The target was a peptidase A2 domain-containing protein from the Patescibacteria group, possibly just one domain of it. Its site consisted mostly of strands, bordered by loops and a helix.

Target sequence: MKFPYLKQPNLLNPQQPWISRPIIPIRISHKNNSLNISALIDSGADFCLFHSEIGRRLDIEIEKGKTLKFFGIEGSPINAHLHLVKIQVIDIDHSVTIPIAFTESPGVVAILGQLGFFDNFRIKFEKDRNIIEVTPVKRK

Starting nanobody: QVQLVESGGGLVQAGGSLRLSCAASGSIFGIDYMGWYRQAPGKQRELVAAILKSGSTRYADSVKGRFTLSRDNAKNTVYLQMNSLKPEDTAVYYCNVGRLAAYWGQGTQVTVSS

Structure prediction before any mutation:
Amino acid sequence: MKFPYLKQPNLLNPQQPWISRPIIPIRISHKNNSLNISALIDSGADFCLFHSEIGRRLDIEIEKGKTLKFFGIEGSPINAHLHLVKIQVIDIDHSVTIPIAFTESPGVVAILGQLGFFDNFRIKFEKDRNIIEVTPVKRK
Amino acid sequence: QVQLVESGGGLVQAGGSLRLSCAASGSIFGIDYMGWYRQAPGKQRELVAAILKSGSTRYADSVKGRFTLSRDNAKNTVYLQMNSLKPEDTAVYYCNVGRLAAYWGQGTQVTVSS
């Protein structure tokens, strides 16, 4: 399935008002609750990392998940709680249950990382063509 | 839960005007901007206009000078005034909030006849 990069406002440079990011639409589910969001594909992230408010909207008891600590590039710790969440990339008839770390860090919204997401999907980035290709891989 | 309600679409003659509204409700986290995207049949969704947290506005070149975006902070509502409409403006218009937790509504259809 091919997705365009999402064009967004460049918050830092008014002379280049737009920036294109590898953000795709996903549906996330926990028990009887679901939510459609946009999430950043980040091959540099070890985990899928979402803001805890997303988890609370799915009625996830955030604090009951396994506690994890991450370190950003600047070395500051990010505390998170791990939960299993079902995800579906929109327009792909394929769902997977993956570990998602939830954090209260205000700089984090929704990041799809190596563990879980890249384990289940082949990603081809063609920024010059404005294409991200997402393909489910078979589980063994 | 965040809810986005788009309204104000419809059928209009070329050269006419429409005003779109997007009301946002619920807890909104990580919001850097609110804005409008549009998608014509068989085309990719494109950014039309955005208003930043600072109040600064951005417009796509194809609509600059014809469309005006404004915000009512008390109502968490953005308005897109679309003037001098052209048939190529025909699309479903979507409201969007924030860069990473961008929730999408159902959209509102705008049809501009020649």

Numbering is sequential along each chain, without an antibody scheme. All structures and effects came from comparing computer predictions, and nothing was measured. Each design was built on the best so far, called the template, and judged against it.

With Y to N at position 33, in CDR1, the predicted result was a large loss of binding. The tyrosine had hydrogen-bonded to target Q8 and rested against Q8 and P9. Asparagine probably lacked the reach and flat surface for both jobs, although the variant could not be placed reliably.

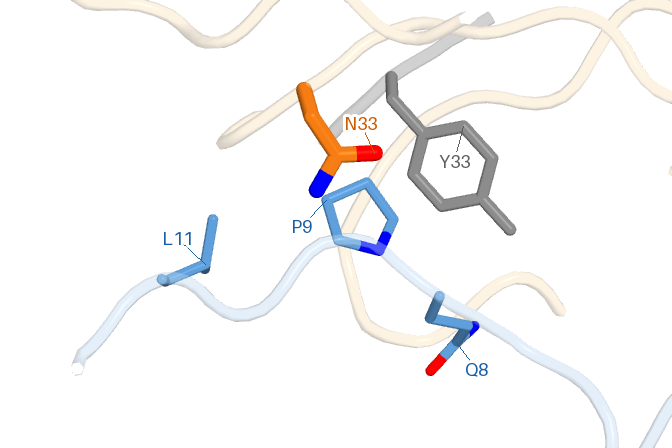
Y to N at position 33 near target Q8, P9 and L11, with the old side chain gray, the new orange and the target blue. Each close-up shows one of several predicted models, with close polar atoms joined by dashes; the text counts only contacts that most of the models share.

After Y to P at position 33 and R to P at position 58, the binder was predicted to hold more loosely. Binder R58, in CDR2, had lain against target P17 and W18. Prolines can distort strands, but with no trustworthy pose neither replacement could be singled out.

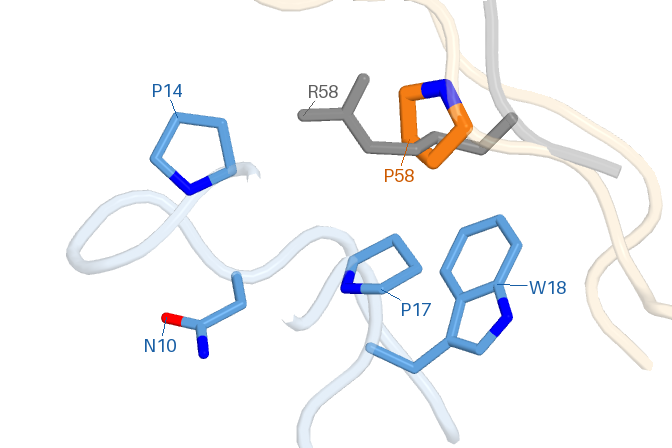
R to P at position 58 near target P17 and W18.

The variant with S to E at position 27, Y to V at position 33 and L to F at position 100 showed greatly reduced predicted binding. Binder S27 had grazed target E53, and L100, in CDR3, had touched target V109. The new pose was uncertain, leaving charge repulsion and the missing tyrosine as possible causes.

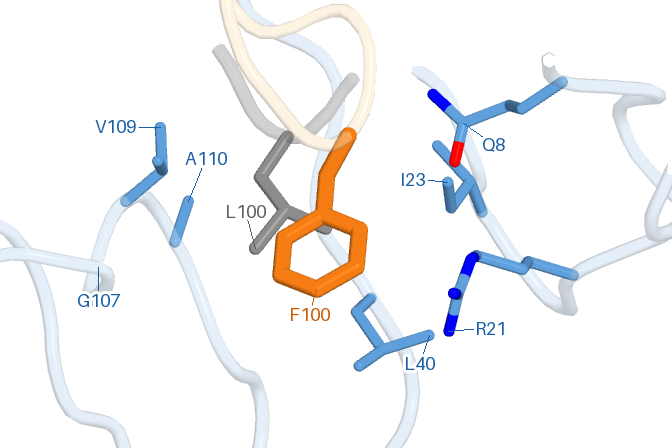
L to F at position 100 near target R21, L40 and V109.

With R to S at position 99 and Y to D at position 103, the expected result was a loss of binding. Binder R99 had had no steady partner, while Y103 had leaned on target L35, an unpromising neighbour for aspartate. No dependable pose emerged to test that reading.

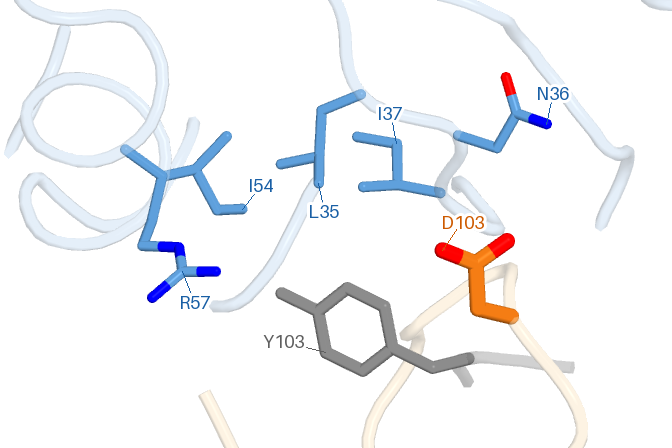
Y to D at position 103 near target L35, I37 and R57.

After S to T at position 27, the modelled binder held about as tightly as the template. Both small hydroxyl side chains only brushed target E53. Binder A102 gained contacts with target S38 and V109, without evident benefit, and the template stayed.

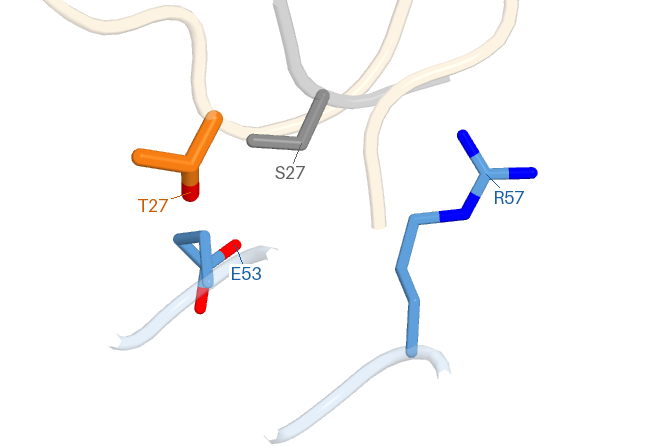
S to T at position 27 near target E53 and R57.

The variant with Y to R at position 33 and R to S at position 58 showed much weaker predicted binding. Contacts with target Q8, P9, P17 and W18 were at stake, and its placement was unreliable. Every design lacking binder Y33 had fared badly, suggesting that its ring and hydroxyl suited this patch.

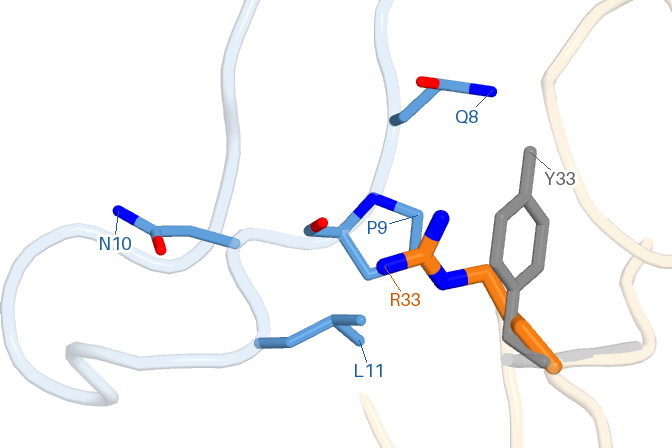
Y to R at position 33, laid onto the earlier pose, near target Q8 and P9.

With L to N at position 100, A to F at position 101 and Y to L at position 103, the predicted result was improved binding. Where alanine had touched only target V109, F101 reached I23, S38, A39, L40, V109 and A110. Binder N100 made no lasting contact, L103 met target R57 instead of L35, and A102 formed a backbone hydrogen bond with target S38. Covering this largely nonpolar patch plausibly helped, though credit could not be divided. This design became the template.

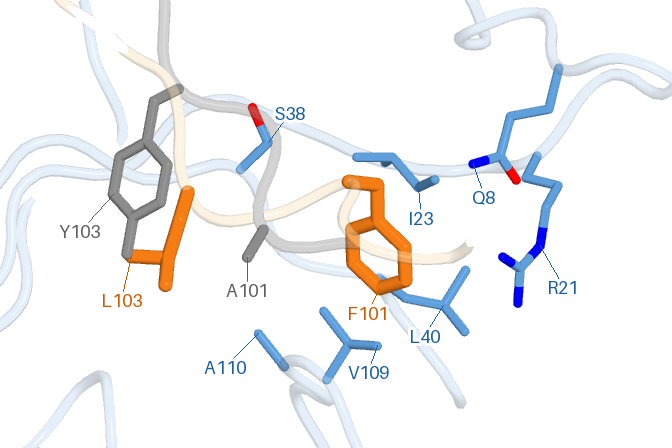
A to F at position 101 and Y to L at position 103 near target I23, S38, L40 and V109.

After R to Y at position 58, F to I at position 101 and L to Y at position 103, the binder was expected to hold more loosely. Binder Y58 still met target P17 and W18, and Y103 still met target R57. However, I101 retained only target S38, and binder A102 lost its backbone bond, suggesting poorer seating of CDR3.

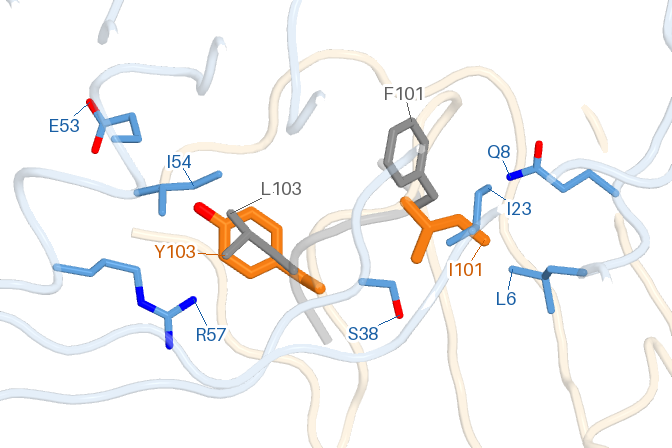
F to I at position 101 and L to Y at position 103 near target I23, S38 and R57.

The variant with I to N at position 28 and A to N at position 102 showed reduced predicted binding. Neither residue at 28 engaged the target consistently. Binder N102 kept the backbone bond to target S38 and added contacts with S38 and V109, so the contacts did not explain the decline.

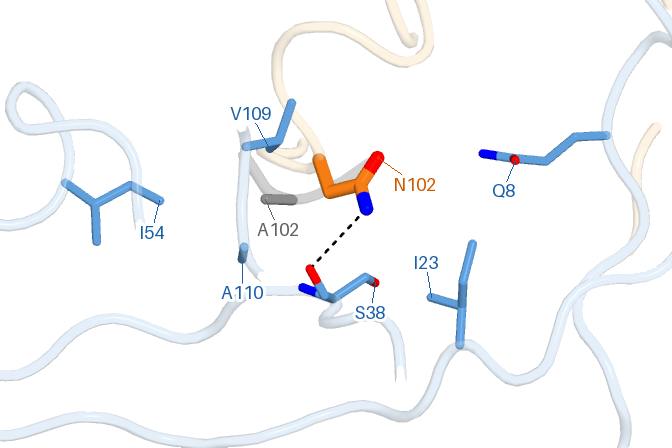
A to N at position 102 near target S38 and V109.

With R to Y at position 99 and A to N at position 102, the computed result was a large loss of binding. Binder R99 had only skimmed target V109, while A102 had bonded to the backbone of target S38. Without a credible pose, the cause remained open.

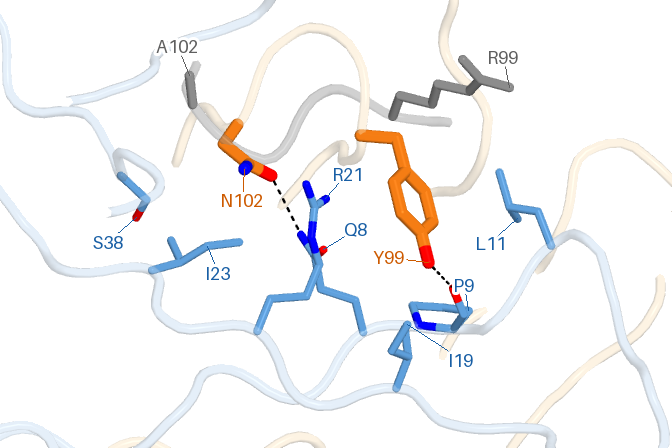
R to Y at position 99 and A to N at position 102 near target Q8, R21 and S38.

After R to Y at position 58 alone, the binder was predicted to hold more tightly. Tyrosine gave up arginine's hydrogen bonds to the backbone of target N10 and P17 but stayed against P17 and W18, whose rings probably suited an aromatic partner. Binder R99 also gained a hydrogen bond to the backbone of target P106. This design became the template, and implied that the earlier loss involving Y58 arose at 101 or 103.

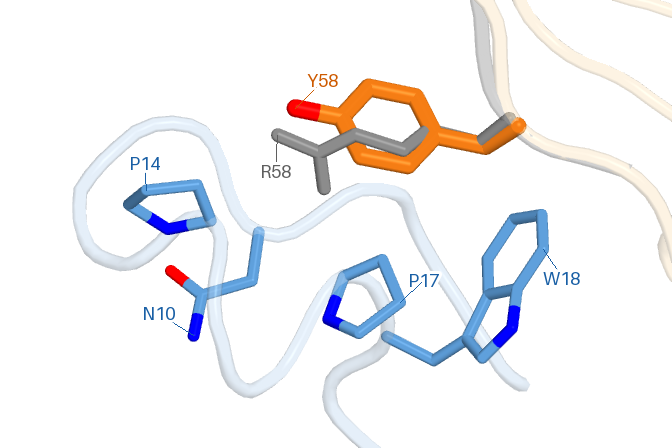
R to Y at position 58 near target N10, P17 and W18.

The variant with only A to N at position 102 showed sharply reduced predicted binding. Its pose was doubtful, but asparagine here had now accompanied three losses. Perhaps its amide fitted poorly where the binder's backbone paired with target S38.

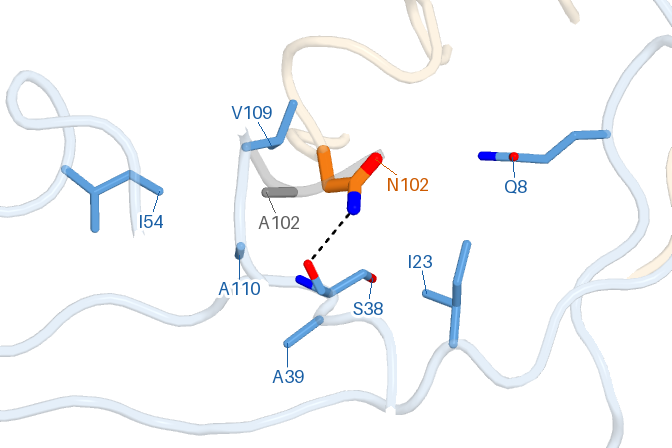
A to N at position 102 near target I23, S38 and A39.

With Y to F at position 58 and L to E at position 103, the predicted result was a large loss of binding. Binder F58 touched target P9 and P17 but no longer W18. E103 formed a salt bridge with target R57, replacing leucine's contacts with I54 and R57, and several contacts elsewhere disappeared. The new charge pair evidently did not offset the combined losses.

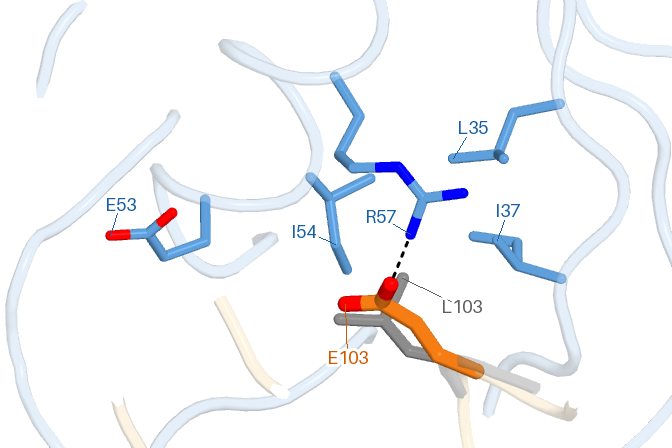
L to E at position 103 near target I54 and R57.

After I to T at position 28 and L to Y at position 103, the modelled binder held more loosely. Binder T28 lost isoleucine's contacts with target H51 and E53, and Y103 left target I54 and R57, merely grazing N36. The pose shifted and the R99 bond to target P106 vanished. Both aliphatic side chains may have steadied the binder beside the helix.

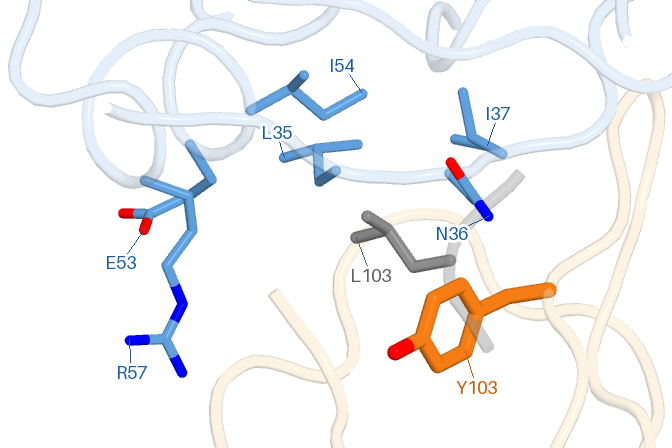
L to Y at position 103 near target N36, I54 and R57.

The variant with I to T at position 28, F to I at position 101 and L to Y at position 103 showed greatly reduced predicted binding. Binder T28 and Y103 again contributed little, while I101 kept target I23, S38 and A39 but lost L40, V109 and A110. Only position 101 differed from the preceding design, so branched isoleucine apparently fitted worse than phenylalanine.

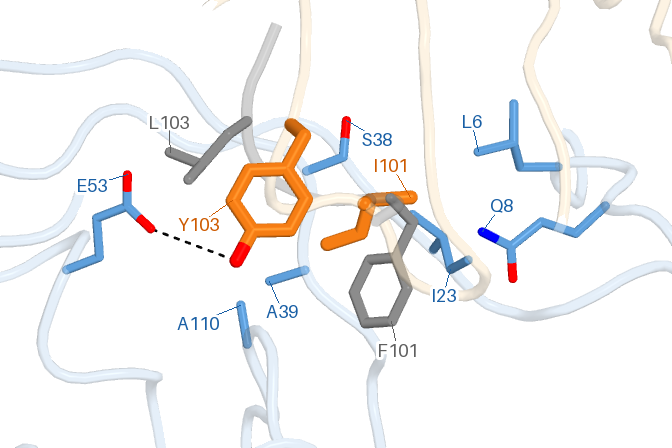
F to I at position 101 and L to Y at position 103 near target I23, S38 and A110.

With R to Y at position 99 alone, the expected result was a loss of binding. Tyrosine traded the hydrogen bond to the backbone of target P106 for faint contact with V109, and binder I28 and F29 left target H51. Arginine's long, flexible donor side chain probably reached backbone oxygens more easily.

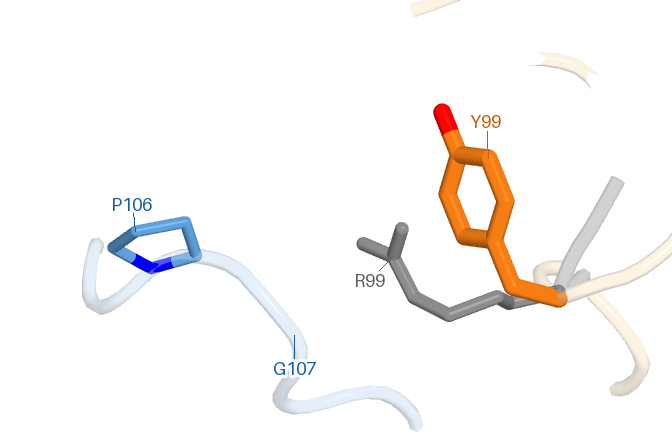
R to Y at position 99 near target P106 and G107.

After F to G at position 101 and A to T at position 102, the binder was predicted to hold more tightly. Glycine only skimmed the patch phenylalanine had covered, and T102 kept the backbone bond to target S38. The pose shifted, and binder R99 exchanged target P106 for hydrogen bonds with Q8, P9 and R21. Binder N100 now bonded to target R21, G107, V109 and A110. Glycine may have let the loop settle closer, though neither replacement was tested alone. This design became the template.

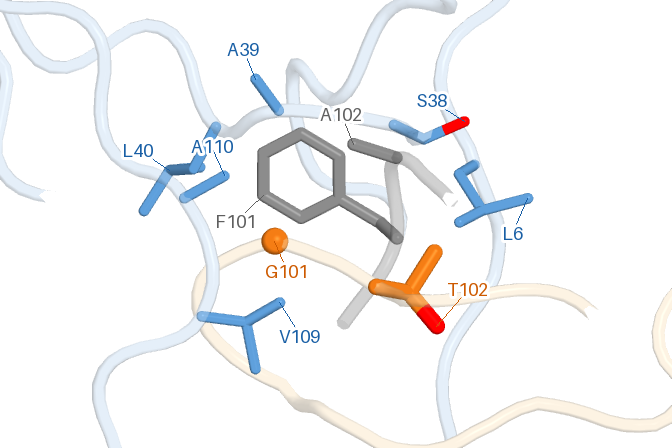
F to G at position 101 and A to T at position 102, with the old binder laid onto the new pose, near target S38, L40 and V109.

The variant with N to R at position 100 showed reduced predicted binding. Arginine preserved asparagine's contacts with target L40 and I111 and its bonds to G107, V109 and A110, but lost the one to R21. Binder R99 also lost its bonds to target P9 and R21. A positive charge beside R21 was probably unwelcome.

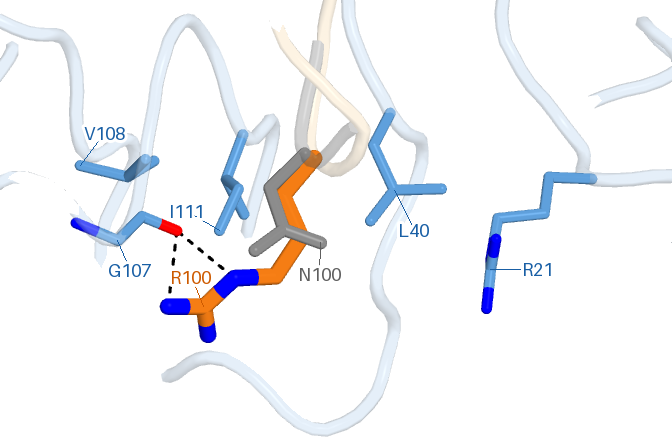
N to R at position 100 near target R21, L40 and G107.

The best design carried Y58, N100, G101, T102 and L103. It had a confidently modelled interface and far better predicted binding than the start.

Final nanobody: QVQLVESGGGLVQAGGSLRLSCAASGSIFGIDYMGWYRQAPGKQRELVAAILKSGSTYYADSVKGRFTLSRDNAKNTVYLQMNSLKPEDTAVYYCNVGRNGTLWGQGTQVTVSS

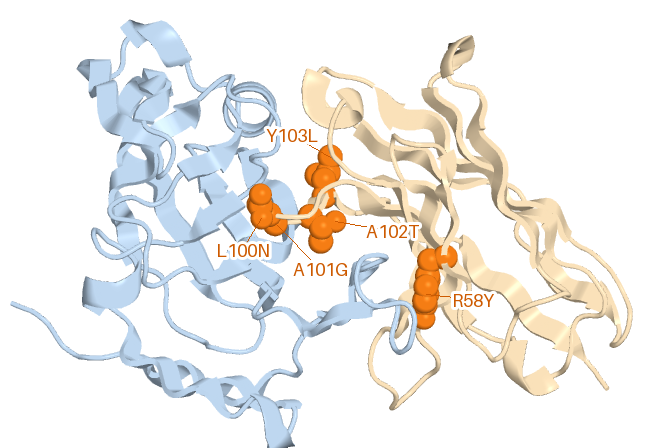
The final complex, with the target pale blue, the binder pale orange and side chains differing from the start as orange spheres.

Overall, the predictions favored tyrosine at binder position 33, against target Q8 and P9, and at 58, against target P17 and W18. Framework residues Y37, L47 and W104 supported these by contacting target L6 to P9 and S38. In CDR3, the predictions favored arginine at 99 and neutral asparagine at 100, anchoring a hydrogen-bond network around target R21 and V109. Position 101 accepted a broad ring or, with T102 and a shifted pose, glycine. Position 102 suited alanine or threonine, its backbone paired with target S38, and 103 suited leucine.

The predictions argued against replacing binder Y33, and against tyrosine at 99, arginine at 100, isoleucine at 101 and asparagine at 102. Acidic residues at 103 also accompanied losses, although they were never tested alone.